# Designing a helical minibinder against a Haloarcula STAS/SEC14 domain protein

The site on this STAS/SEC14 domain-containing protein, from an unclassified Haloarcula, poses a problem of mixed chemistry. A nonpolar patch of leucine, phenylalanine, isoleucine and methionine lies among lysines and glutamates, so a binder has to cover greasy surface while accommodating charges of both signs. All structures and binding outcomes here come from computation, and none from measurement.

Target sequence: MSATESVQNWDVRIEDNTVVVELPENIKFDQQTGEKINQQFFVATGQTHVESVLTLLRVEEPLSSGLFEEVKRGANKAAVDGATRWAIYFQEKIKGMAFESNIEGLETKVFENEQRARDWVY

Starting binder, 87 residues: SAEARRRETIRQLAELLKRVVRYSRNIRRFAEELESEDVRTDEQVIELMRLAFHVLYGVRGSIADRRLAREVLREIARLIRRFRRSQ

The binder initially presents helices 2 and 3, and the loop between them, to the target, with several side chains gathered around target I94. Each design makes replacements in the best binder so far, the template, and is compared with it.

## Design 1: R29A and Y57V

Binder R29, in helix 2, lies against target M97 and forms a salt bridge with E100, while binder Y57, in helix 3, rests on target S65. Predicted binding is improved, and this becomes the template. A29 only grazes M97, and V57 grazes target K72. The pose shifts: binder E47 gains a salt bridge with target K95, while binder N26 loses its hydrogen bond to the E100 backbone. Trimming bulky side chains may let the helices settle differently, but neither replacement can be credited alone.

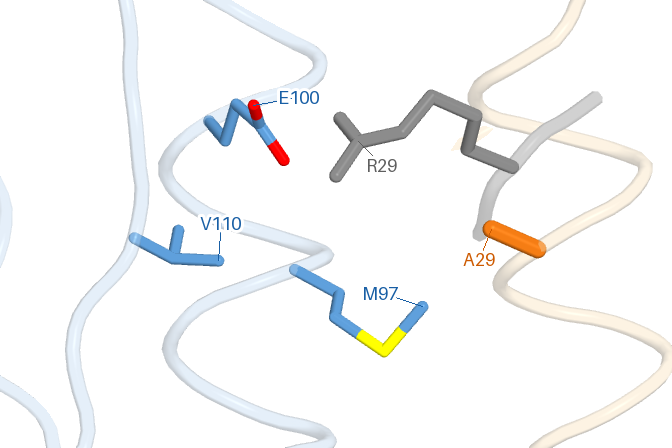
R29A near target M97, E100 and V110, with the old side chain gray, the new one orange and target residues blue. These views use one predicted model apiece and draw its polar contacts as dashes; the description keeps to bonds found in a majority of the models.

## Design 2: F30I

Binder F30, in helix 2, sits against target I94. The design underperforms badly in silico, and no reliable pose emerges. Isoleucine is also hydrophobic, so the likely problem is shape: a shorter, β-branched side chain cannot supply the ring's reach and broad face.

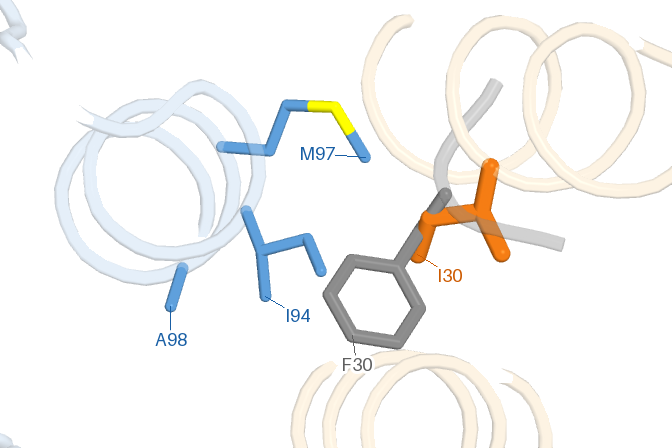
F30I with target I94, M97 and A98.

## Design 3: N26Y, A29F and G58H

These binder positions make only glancing contacts: N26 with target E100 and S101, A29 with M97, and G58, in helix 3, with K72, S101, N102 and E104. Predicted binding is sharply reduced, and the binder cannot be placed with confidence. The added rings may crowd the interface, though any one could be responsible.

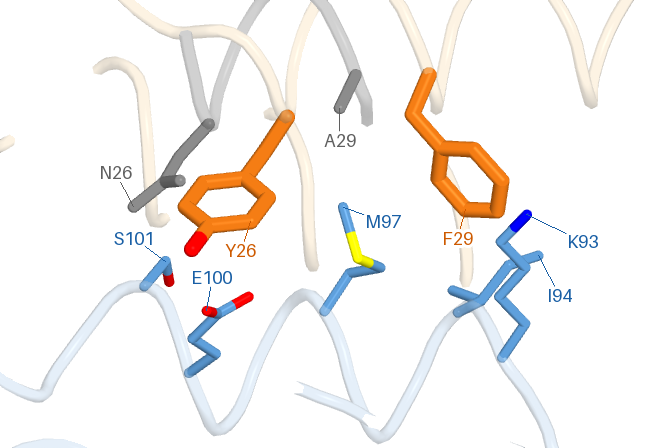
N26Y and A29F with target K93, I94, M97, E100 and S101.

## Design 4: E33K and L51V

Binder E33, in helix 2, lies along target K93, I94 and M97 and pairs with the K93 charge. Binder L51, in helix 3, touches target L63 and I94. This pair falls far below the template in silico, without a dependable pose. Lysine would face a like charge and valine would shorten a central nonpolar contact, so either could explain the loss.

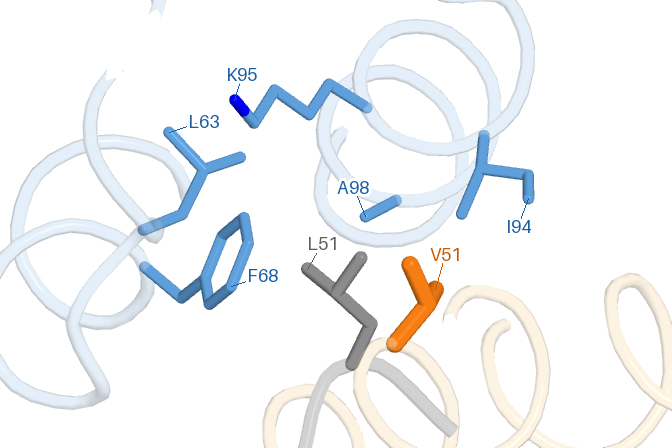
L51V with target L63, F68, I94, K95 and A98.

## Design 5: H54K

In helix 3, binder H54 rests on target S65 and F68. Predicted binding is essentially unchanged, and the template stays. K54 keeps those contacts, adds target S64 and hydrogen-bonds to the L63 backbone. As the pose shifts, binder N26 gains hydrogen bonds to the target backbone but binder E47 loses its salt bridge, so gains and losses may cancel.

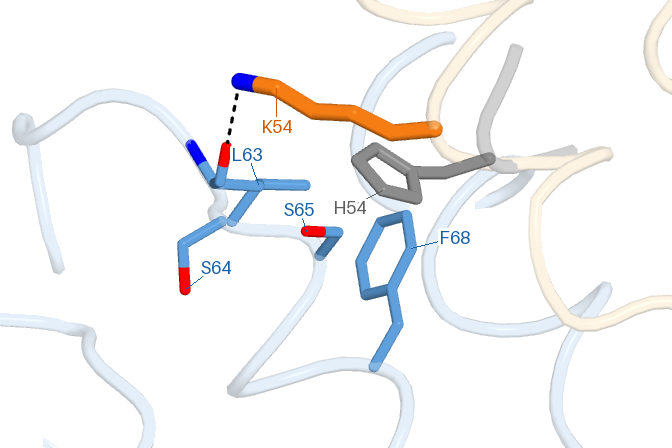
H54K with target L63, S64, S65 and F68.

## Design 6: N26R and R84E

Binder N26, in helix 2, just brushes target E100 and S101; binder R84, in helix 4, has no lasting target contact. The design performs like the template in silico and is set aside. R26 lies against E100 and forms a salt bridge with target E104, while E84 stays clear. An exposed ion pair may gain little over hydration.

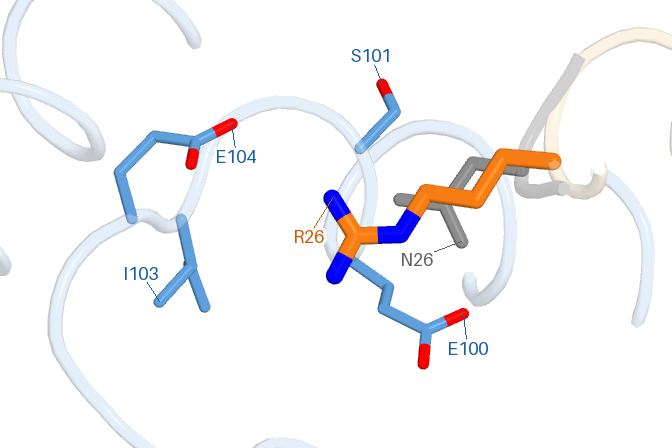
N26R with target E100, S101, I103 and E104.

## Design 7: N26R, A64P and L73E

Binder N26, still skimming target E100 and S101, is replaced along with loop residue A64 and helix 4 residue L73, both off the interface. Predicted binding is greatly improved, and all three replacements enter the template. R26 now lies against E100 and S101 and hydrogen-bonds to the backbone of target E100 and I103, a natural role for a guanidinium group. P64 and E73 make no steady contact but could influence the binder's fold. Since N26R brought no net gain in design 6, the credit belongs to the combination.

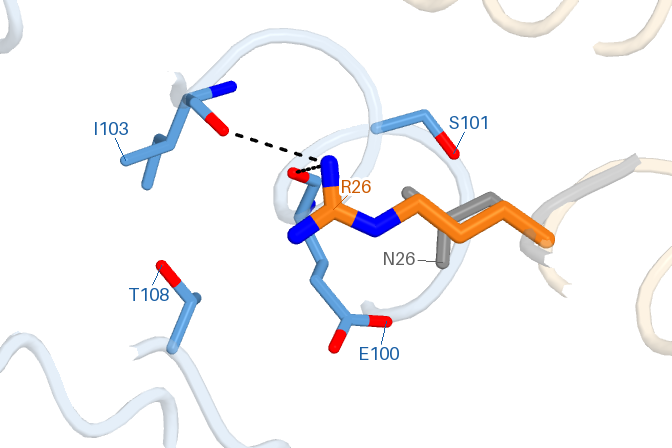
N26R with target E100, S101, I103 and T108.

## Design 8: E33D

Binder E33 spans target K93, I94 and M97, with a salt bridge to K93. Shortening it by one methylene greatly reduces predicted binding. D33 keeps the salt bridge but loses I94 and M97. Charge alone is apparently insufficient, and the glutamate's length probably lets it cover the nonpolar patch as well.

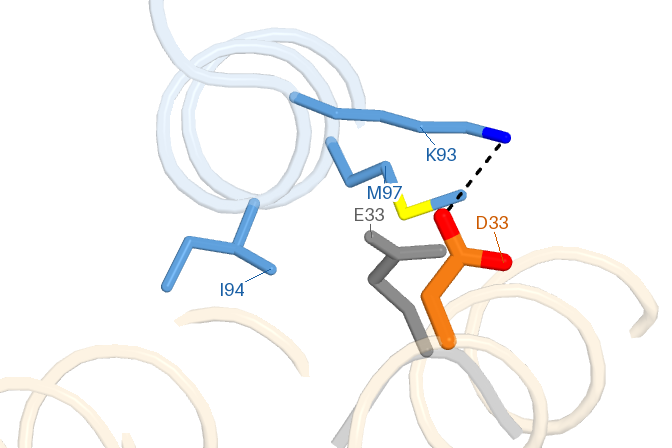
E33D with target K93, I94 and M97.

## Design 9: R26K, L51S and V55L

Binder R26 bonds to the target backbone at E100 and I103. In helix 3, binder L51 touches target L63 and A98, and V55 touches A98 and S101. The design underperforms heavily in silico, leaving its pose uncertain. Serine gives up nonpolar surface, leucine may crowd A98, and lysine offers fewer hydrogen-bond donors, but these effects cannot be separated.

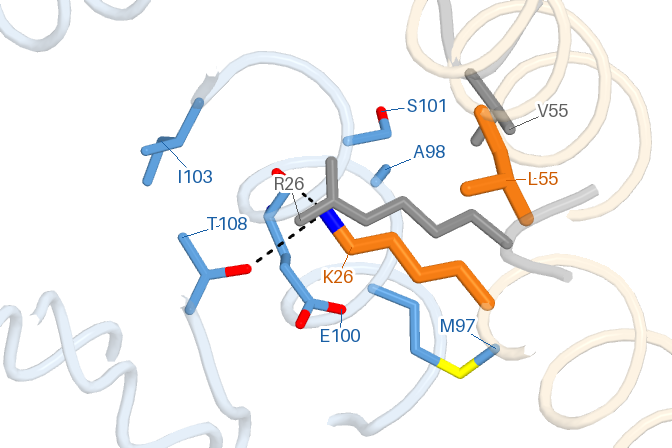
R26K and V55L with target M97, A98, E100, S101, I103 and T108.

## Design 10: L48M

Binder L48, in helix 3, leans on target I94. Methionine leaves predicted binding about the same and is not kept. M48 touches I94 only lightly, suggesting some latitude at this position.

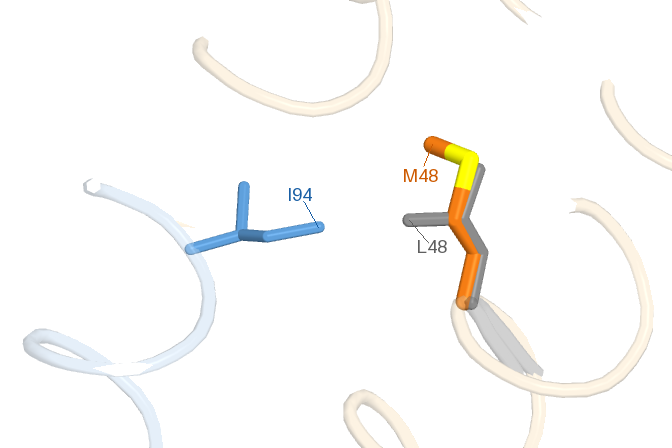
L48M with target I94.

## Design 11: L48F and L51I

Binder L48 meets target I94, and binder L51 meets target L63 and A98. Replacing both brings a large reduction in predicted binding. F48 still touches I94, while I51 now contacts I94 instead of L63 and A98. Losing leucine's fit is a plausible cause, consistent with designs 4 and 9, although position 51 never changes alone.

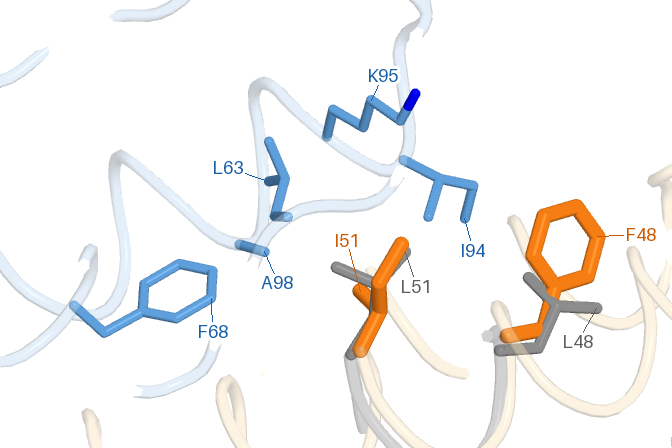
L51I and L48F with target L63, F68, I94, K95 and A98.

## Design 12: E33M and E47T

Binder E33 pairs with target K93 and covers I94 and M97. Binder E47, in helix 3, touches target P62 and pairs with K95. In silico the design underperforms by a wide margin, and no trustworthy pose is found. Removing the partners of both lysines is the likely cost, though the share of each is unknown.

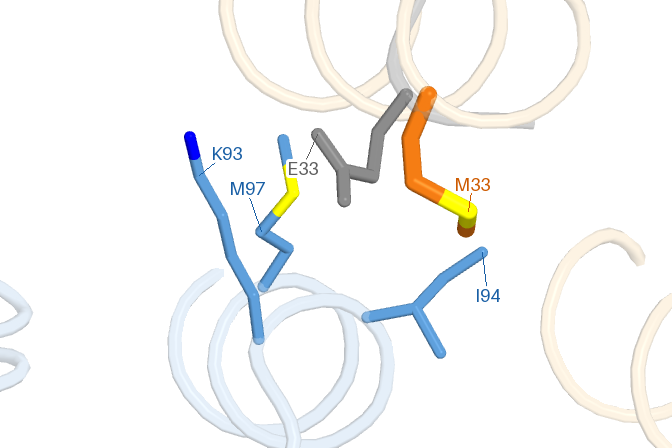
E33M, with the variant laid onto the earlier design's pose, beside target K93, I94 and M97.

## Design 13: F30V and E37Y

Binder F30 and loop residue E37 both contact target I94. Predicted binding is markedly reduced. Y37 keeps that contact, but V30 touches M97 instead. Binder E33 also loses I94, and binder R26 trades its backbone hydrogen bonds for a salt bridge with target E100. As in design 2, losing the ring at 30 may unsettle helix 2, though the tyrosine could contribute.

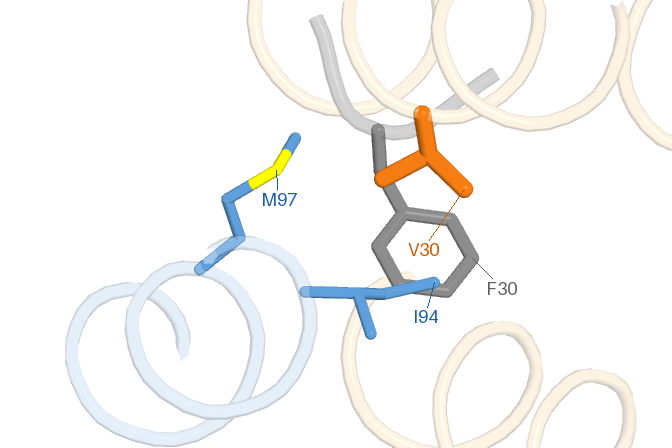
F30V with target I94 and M97.

## Design 14: V39P

Binder V39 lies in the loop between helices 2 and 3, without steady target contact. Proline outperforms it in silico and joins the template. P39 does not engage the target either, so contacts offer no explanation; it may stiffen the loop linking the binding helices.

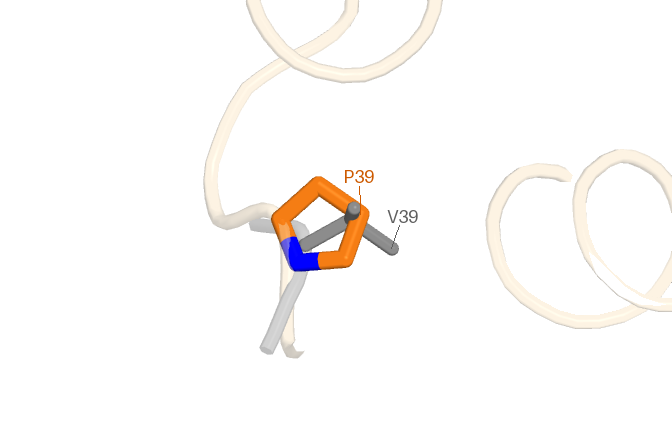
V39P, with no target residue close enough to draw.

## Design 15: K18R and R26L

Binder K18, in helix 1, is off the interface, while R26 hydrogen-bonds to the backbone of target E100 and I103. Predicted binding holds steady, and the template is retained. R18 remains uninvolved, and L26 rests on target E100 and S101 without hydrogen bonds. Those bonds therefore seem dispensable when a side chain covers the same surface.

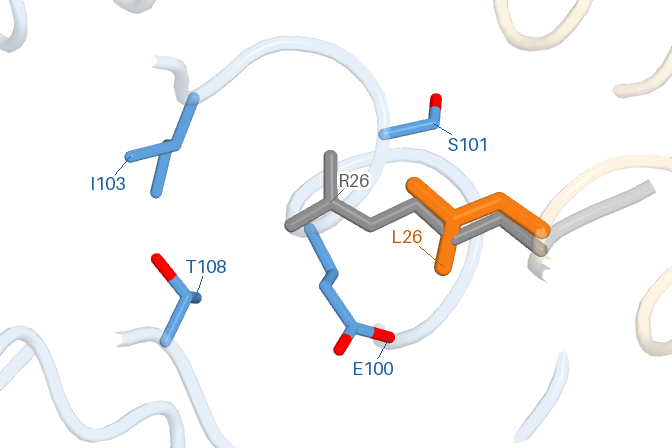
R26L with target E100, S101, I103 and T108.

## Design 16: V21A and E37I

Binder V21, in helix 1, makes no sustained target contact, and binder E37 lies against target I94. The design outperforms the template in silico and replaces it. I37 keeps the I94 contact, while A21 makes none. A branched hydrocarbon plausibly suits that neighbor better than a carboxylate, but the two replacements are not tested separately.

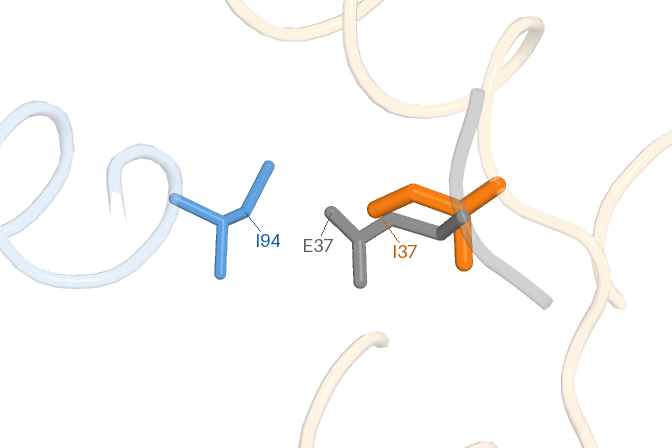
E37I with target I94.

## Design 17: F53Y and R82E

Neither binder F53, in helix 3, nor R82, in helix 4, steadily touches the target. Predicted binding is about unchanged, and neither replacement is kept. The new hydroxyl and the reversed charge both remain outside the interface.

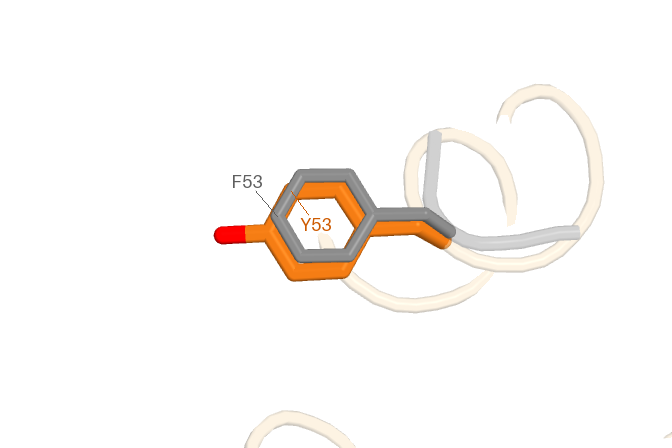
F53Y, with no target residue near enough to draw.

## Design 18: E8R and T41S

Binder E8, in helix 1, and loop residue T41 also lack stable target contacts. The design comes out level with the template in silico and is not carried forward. R8 and S41 gain no contacts, which fits their lack of effect.

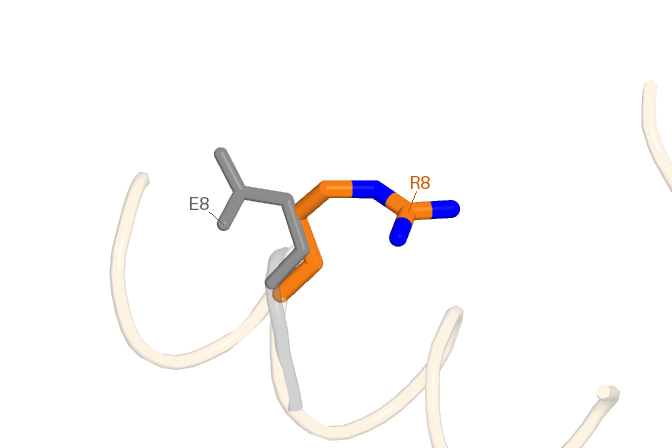
E8R, with no target residue within drawing range.

## Design 19: I80T

Binder I80, in helix 4, has no persistent contact with the target. Threonine reduces predicted binding, so the template stands. T80 makes no contact either, yet binder R26 moves from target S101 and the E100 backbone toward L106 and T108, and binder H54 loses a backbone hydrogen bond to target N102. A polar residue may disturb the binder's internal packing and, indirectly, its interface.

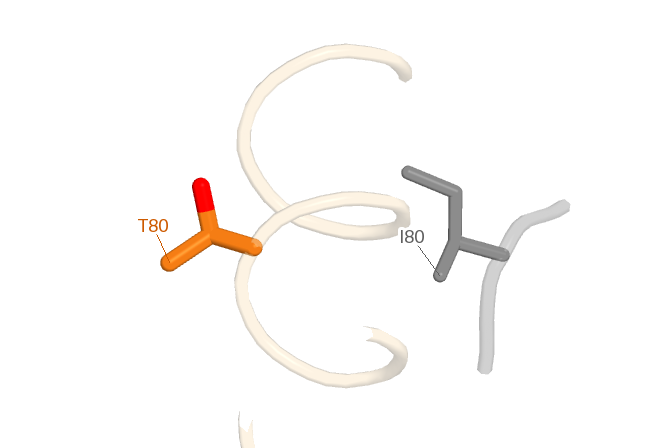
I80T, with the old binder laid onto the new pose and no target residue close enough to draw.

## What this target wants from a binder

Design 16 is the best overall, far outperforming the start in silico with a confidently predicted interface. It carries V21A, N26R, R29A, E37I, V39P, Y57V, A64P and L73E.

Final binder: SAEARRRETIRQLAELLKRVARYSRRIRAFAEELESIDPRTDEQVIELMRLAFHVLVGVRGSIPDRRLAREVEREIARLIRRFRRSQ

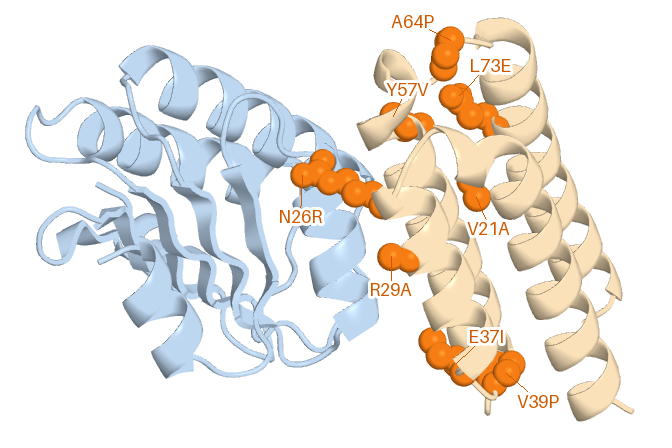
The final complex, with the target pale blue, the binder pale orange and side chains that differ from the start as orange spheres.

The predictions favor a close nonpolar fit around target I94, M97 and A98, supplied by binder F30, I37, L48, L51 and V55. Position 30 prefers its aromatic ring, and 48 accepts leucine or methionine. Leucine is the safest choice at 51, although that evidence comes from combined replacements.

At the rim, the models favor glutamate at binder 33, long enough to cover I94 and M97 while pairing with target K93, and retain binder E47 opposite target K95. Binder position 26 takes arginine or leucine against target E100 and S101, and 54 takes histidine or lysine against target S65 and F68. Small residues at binder 29 and 57, and prolines in the loops, accompany improved predicted binding.

The predictions argue against β-branched residues at binder 30 or 51, shortening E33, stripping the acids that face the target's lysines, and adding rings at 26, 29 and 58 together. They also favor keeping binder I80 nonpolar, even though it lies outside the interface.